Designing a nanobody against a bacterial plasmid stabilization system protein

The nanobody covers a largely helical face of its target, a bacterial plasmid stabilization system protein. Arginines and glutamates surround an exposed phenylalanine there, next to a nonpolar patch and the start of the chain.

Target sequence: MLMKPLRFIGSSLDDLRNFPDEARRAAGFELRAIQNGLKPSDWRPMPAVGHGVREIHIRVLGEWRVIYAATCREVVFVLHSFQKKT

Starting nanobody: QVQLVETGGGLVQAGGSLRLSCATSGFDFSKSEGGWYRQAPGKERELVASILTGGRTAYADSVKGRFTISRDNAKNTISLEMNSLKPDDTAVYYCNIVPPDDLFKDNWGQGTQVTVSS

The predicted pose of the binder on its target:
Amino acid sequence: MLMKPLRFIGSSLDDLRNFPDEARRAAGFELRAIQNGLKPSDWRPMPAVGHGVREIHIRVLGEWRVIYAATCREVVFVLHSFQKKT
Amino acid sequence: QVQLVETGGGLVQAGGSLRLSCATSGFDFSKSEGGWYRQAPGKERELVASILTGGRTAYADSVKGRFTISRDNAKNTISLEMNSLKPDDTAVYYCNIVPPDDLFKDNWGQGTQVTVSS
């Protein structure tokens, strides 16, 4: 299968599951696209965190972020899921 | 029970068009993510296109500009309009639904064959 599995680090899955429903569905859509080799629609690199680390921006019912590592060919690591405040 | 039925496949010459349709039942379609995947003989199943309830879409690079995914919430259908078909598009096409209550529970149809002759 060309679709990469997701591996959630720390509390990232629990935090994602606690997003409001529309934000959670938007994040899931972006992660599924990433699992299939596509880039997310709104993202920035985070080189200070690590090589190939990206921040997905979700702008529905607030500002939400999902941090993931894109460098592994066999798996997508989801490092952090949170609401951006301020 | 979740049911997905694909239609619209067939044999078409290169450069031709087809429209695939996926009739869905047994769940709340209006909040589901939908998609089309394909699998050629001896290859892995791959994403072709996906569409979220708000109309946001994603496409594989190999089909951008040629294929269009759409949804009709009144008819509970997801469609794939395929234009400028190439022999490399030959595959079984599967409808996929992810219900709103489970990010990771995929539901699949039985597939419809698309064959593009040169």

All structures and outcomes here are computed predictions rather than measurements, and real binding may differ. Residues are numbered sequentially along each chain, without an antibody numbering scheme.

At the start, the binder's CDR1 loop meets target R25, F29 and R32, while CDR2 gathers around F29. CDR3 reaches target R32 and the nonpolar patch of L6, F8, L13 and L16. Each round alters the best design so far, and every substitution is in the binder.

Round 1. Binder T57 and V98 only graze target F29 and R32, respectively, while F104 rests against target L6, F8 and L13. What does T57W+V98W+F104V do? Result: The variant is predicted to bind worse, and the starting design stays. It cannot be placed reliably on the target, so contacts offer no explanation.

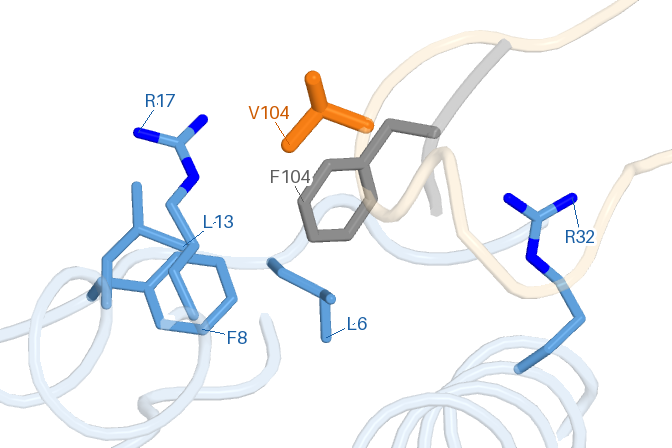
F104V is shown with target L6, F8 and L13, with the old side chain gray, the new one orange and target residues blue. Dashes in these pictures mark polar contacts in a single prediction; a bond that most other predictions lack is treated as absent in the text.

Round 2. In CDR3, D106 forms a salt bridge with target R32. How does D106Y fare? Result: It is predicted to bind far better and is carried forward. Y106 lies against target M3 and R32 and hydrogen-bonds to R32, while binder P100 gains contact and a backbone hydrogen bond with target R25. A longer, neutral side chain may fit alongside the arginine better and help the loop settle.

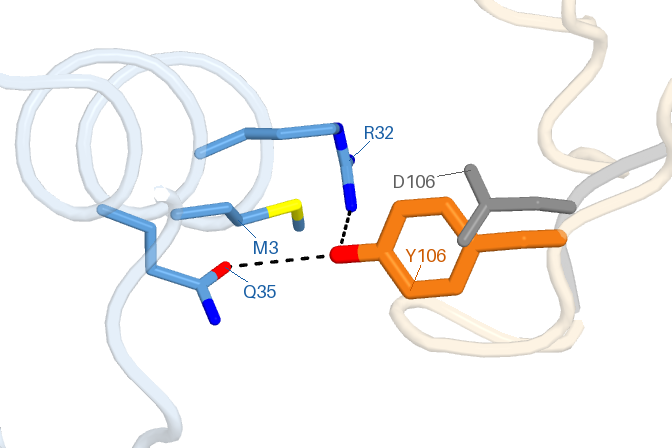
D106Y is shown with target M3, R32 and Q35.

Round 3. L103 in CDR3 touches target L16, R24 and G28, and its backbone hydrogen-bonds to R32. What follows from L103V? Result: Predicted binding is about the same, so leucine stays. V103 meets target R24, R25 and G28 and keeps the backbone bond. Binder F104 picks up target L16 and L31, which may offset the shorter side chain.

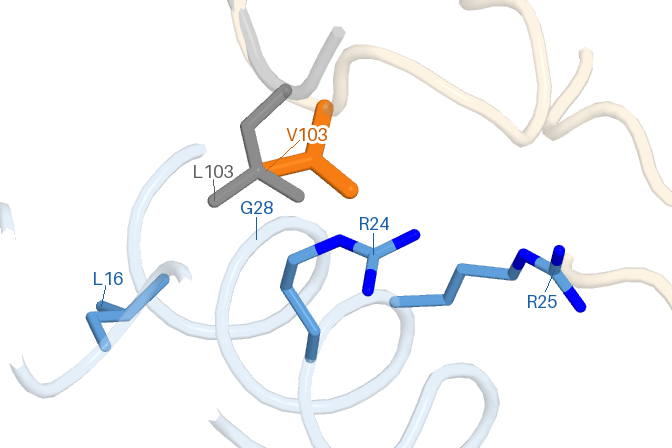
L103V is shown with target L16, R24, R25 and G28.

Round 4. E33 in CDR1 lies against target F29 and R32 and forms a salt bridge with the latter. What is the effect of E33D? Result: It is expected to hurt greatly and is dropped. D33 keeps the bridge but loses F29, and target R25 loses its contact with binder K31 and its hydrogen bond with P100. Charge alone seems insufficient without glutamate's extra reach.

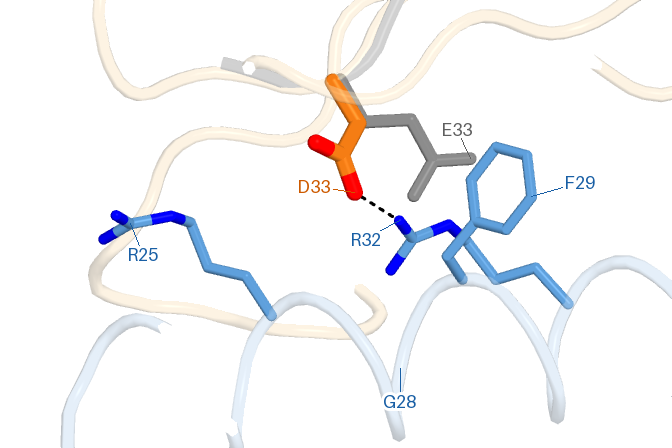
E33D is shown with target R25, F29 and R32.

Round 5. Binder E33 pairs with target R32, L52 in CDR2 covers target R25, A26 and F29, and F104 meets target L6 and F8. What happens with E33R+L52F+F104Y? Result: This design is predicted to bind far worse, with no dependable placement, and is set aside. Repulsion between the new arginine and target R32 is plausible, but the three effects cannot be separated.

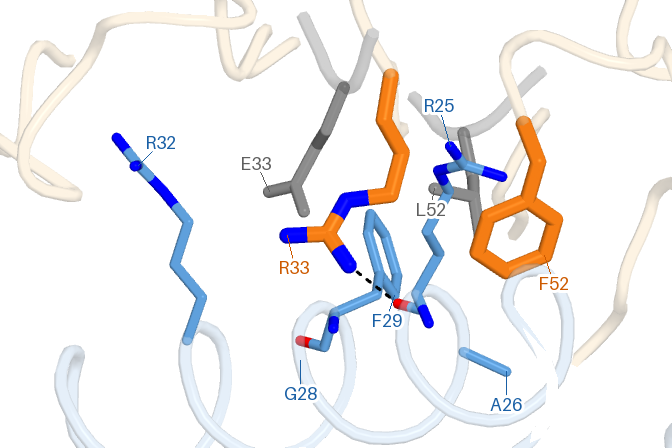
E33R+L52F is shown with target R25, A26, F29 and R32.

Round 6. Binder L103 sits against target L16, R24 and G28. How does L103P affect the design? Result: Proline is expected to hurt badly, so leucine remains. P103 keeps target R24 and the backbone bond to R32 but loses L16 and G28, and binder P100 loses its hydrogen bond to target R25. Proline's constrained backbone may distort CDR3.

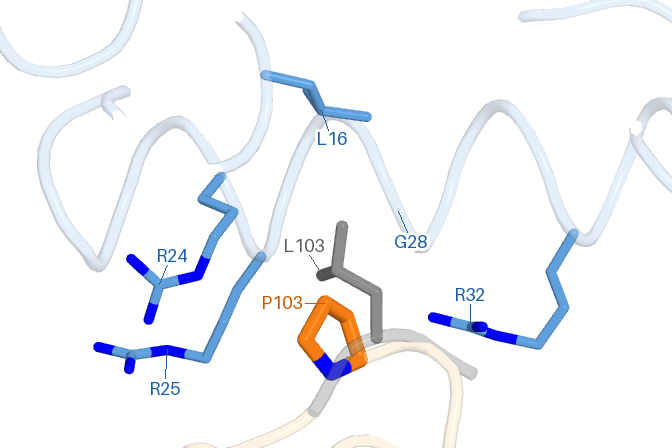
L103P is shown with target L16, R24, G28 and R32.

Round 7. The ring of binder F104 contacts target L6 and F8. What does F104Y bring? Result: The variant is predicted to bind worse and is not kept. Y104 retains only L6, and although binder Y37 gains target N36, the P100 hydrogen bond to target R25 and the L103 contact with target R24 disappear. The added hydroxyl probably suits this nonpolar patch poorly.

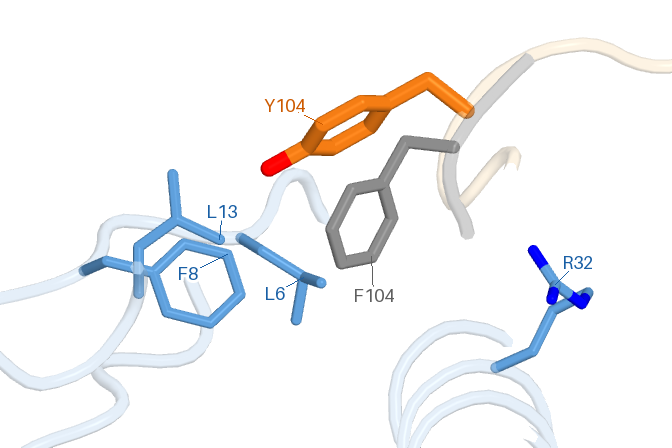
F104Y is shown with target L6, F8 and L13.

Round 8. Binder E33 spans target F29 and R32. What comes of E33A? Result: The design is predicted to bind far worse, and glutamate stays. No trustworthy complex emerges, but alanine's small, uncharged side chain presumably gives up both the salt bridge and the reach.

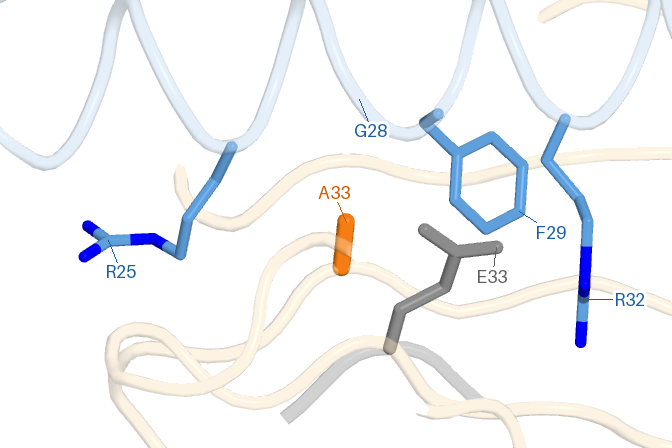
E33A is shown with target R25, F29 and R32.

Round 9. V98 in CDR3 rests against target R32. How does V98Y turn out? Result: It is expected to hurt a great deal and is discarded. Y98 still touches R32, but binder P100 loses both its contact and its hydrogen bond with target R25. The bulky ring may push the loop out of position.

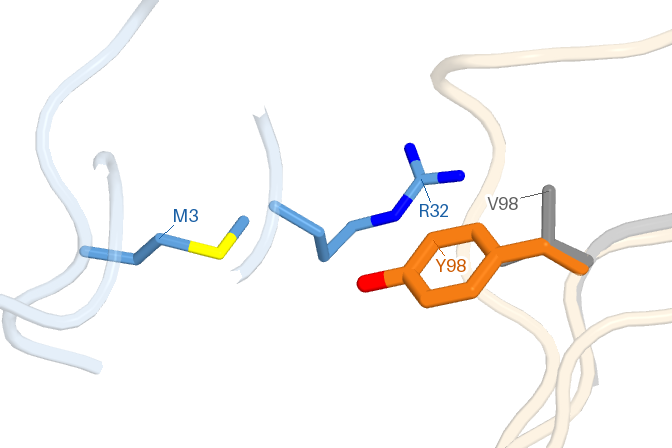
V98Y is shown with target M3 and R32.

Round 10. Binder E33 touches target F29 and pairs its charge with target R32. What does E33V do? Result: Valine is predicted to bind far worse and is not adopted. The binder's placement is uncertain, but a short nonpolar group probably cannot replace the carboxylate beside the arginine.

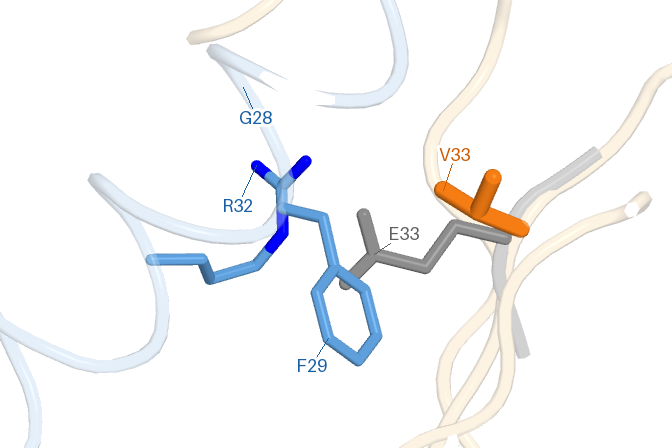
E33V, laid onto the earlier design's pose, is shown with target G28, F29 and R32.

Round 11. Binder V98 offers a small nonpolar surface to target R32. What happens with V98E? Result: The substitution is expected to hurt severely, so valine stays. There is no reliable complex to explain why, though a second acid near binder E33 might be costly to bury.

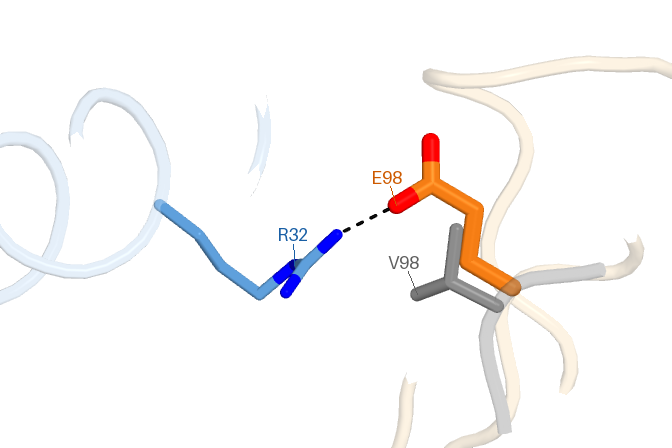
V98E is shown with target R32.

Round 12. Binder F104 leans on target L6 and F8. What is the effect of F104V alone? Result: This variant is predicted to bind far worse and is dropped. V104 only brushes L6, and the hydrogen bonds from binder P100 to target R25 and from binder Y106 to target R32 vanish. Valine is nonpolar but seems too small to fill the patch.

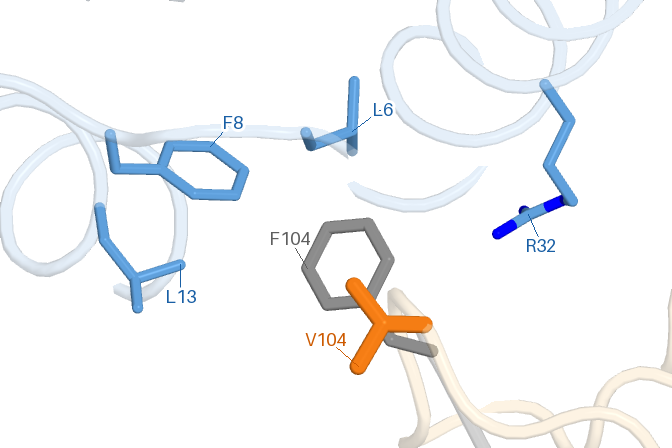
F104V is shown with target L6, F8, L13 and R32.

Round 13. K31 in CDR1 touches the like-charged target R25. Binder L103 meets target L16, R24 and G28, and binder Y106 meets target M3 and R32. How does K31S+L103F+Y106D fare? Result: The set is expected to hurt greatly, yields no clear binding arrangement and is left behind. Undoing round 2 probably contributes, though the other substitutions may too.

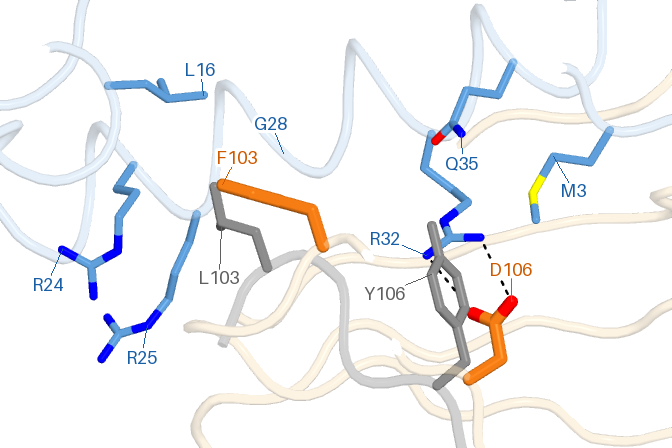
L103F+Y106D is shown with target M3, L16, R24 and R32.

Round 14. R56 in CDR2 lies on target F29 and forms a salt bridge with target E30. What follows from R56V? Result: Predicted binding is essentially unchanged, and the best design so far stands. V56 keeps the F29 contact without the bridge, suggesting that this charge pair adds little.

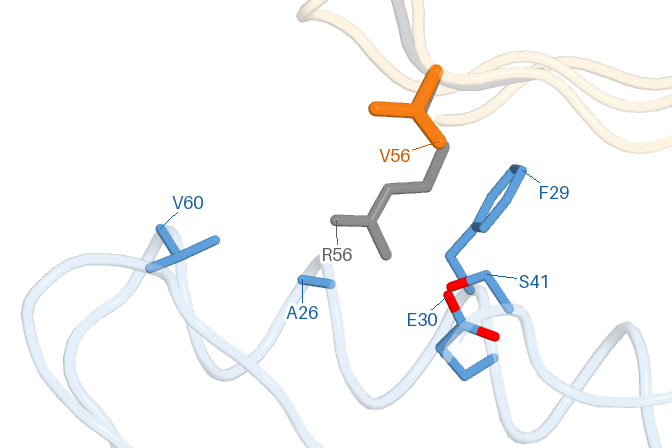
R56V is shown with target A26, F29 and E30.

Round 15. Binder R56 again starts in contact with target F29 and E30. What does R56Y do? Result: It is predicted to bind better and joins D106Y in the best design so far. Y56 gives up the salt bridge, keeps F29 and takes over target A26 from binder L52. A broad ring probably covers this part of the helix better than arginine or valine does.

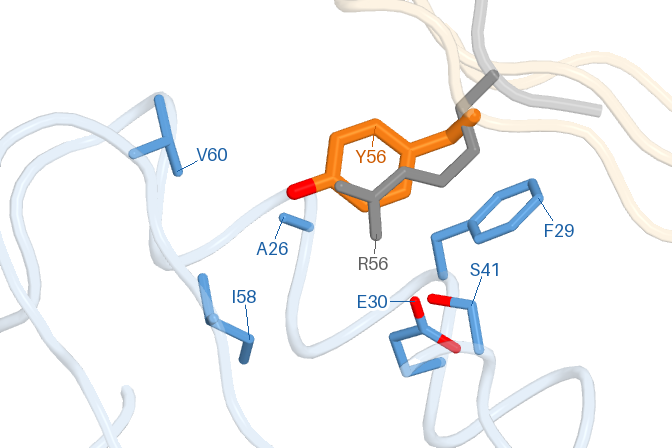
R56Y is shown with target A26, F29 and E30.

Round 16. G54 in CDR2 and D102 in CDR3 make no lasting target contact, while binder Y106 touches target M3 and hydrogen-bonds to R32. What comes of G54P+D102G+Y106Q? Result: The combination is expected to help, and all three are carried forward. P54 and G102 also lack lasting contacts, and Q106 simply rests against R32. Binder K31 gains a salt bridge with target E22, L52 regains target A26, and Y56 hydrogen-bonds to target E30. Binder R45, P100 and L103 lose packing against target L2, R25 and L16, respectively. Altered loop shapes may be responsible, but no single substitution can be credited.

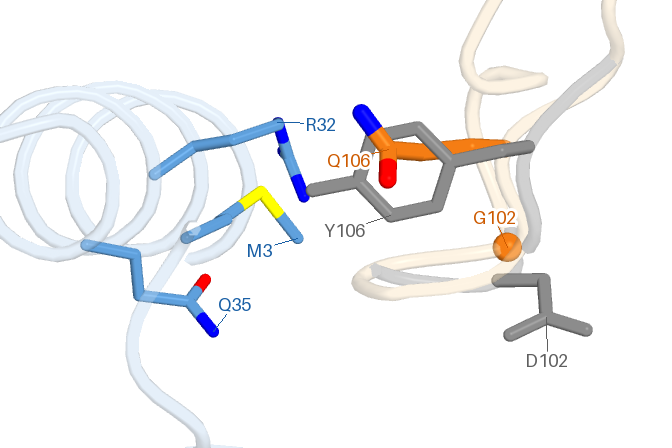
D102G+Y106Q is shown with target M3, R32 and Q35.

Round 17. The small S50 in CDR2 touches target F29. How does S50W turn out? Result: Tryptophan is predicted to bind far worse, so serine stays. W50 reaches both F29 and R32, but binder K31 loses its bridge to target E22 and P100 its backbone bond to target R24. The large ring may wedge the surfaces apart.

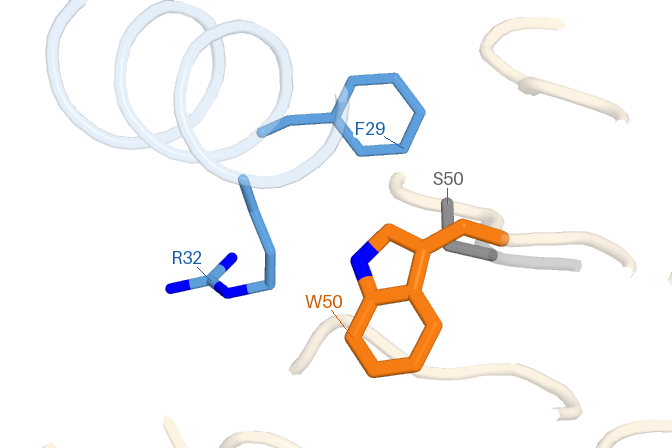
S50W is shown with target F29 and R32.

Round 18. Binder E33 engages target F29 and R32, I51 in CDR2 skims F29, and F104 covers target L6, F8 and L13. What does E33Y+I51F+F104W do? Result: It is expected to hurt greatly and is not kept. No reliable placement is found. Losing E33 is a likely contributor, given the single substitutions there, but this round does not isolate it.

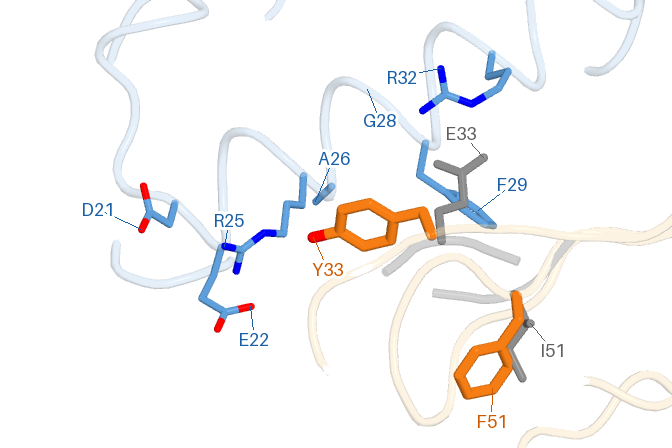
E33Y+I51F, laid onto the earlier design's pose, is shown with target R25, F29 and R32.

The best design overall comes from round 16. It carries G54P+R56Y+D102G+D106Q relative to the starting nanobody and is predicted to bind far better, with a confidently modelled interface.

Final nanobody: QVQLVETGGGLVQAGGSLRLSCATSGFDFSKSEGGWYRQAPGKERELVASILTPGYTAYADSVKGRFTISRDNAKNTISLEMNSLKPDDTAVYYCNIVPPDGLFKQNWGQGTQVTVSS

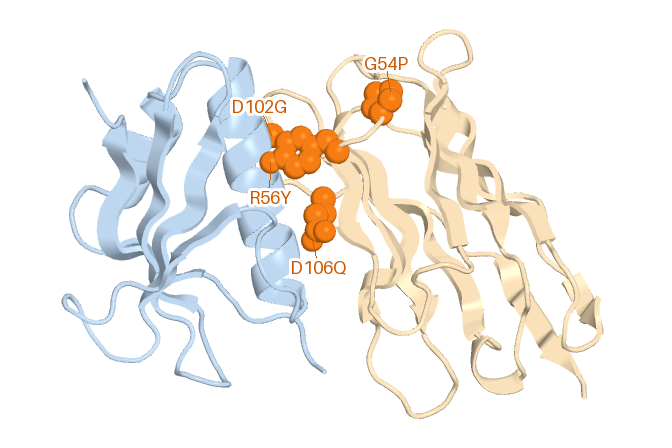
The whole final complex is shown with the target pale blue, the binder pale orange and the side chains that differ from the start as orange spheres.

The predictions favor a binder that surrounds target F29 and R32 while filling the neighboring nonpolar patch. Binder position 33 does best with glutamate, which offers both charge and reach. Position 104 does best with phenylalanine against target L6, F8 and L13. Tyrosine is favored at 56, over target A26, F29 and E30, and either leucine or valine serves at 103. Beside target R32, position 106 appears to prefer a neutral polar side chain: tyrosine, or glutamine when accompanied by P54 and G102.

The predictions disfavor replacing E33, putting large rings at 50 or 98, placing proline at 103, and making 104 smaller or more polar. An acid near target R32 is not automatically useful, as binder positions 98 and 106 show. Several variants predicted to bind worse also lose a backbone hydrogen bond between binder P100 and target R24 or R25, so the favored side chains seem to be those that leave CDR3 seated against the helix.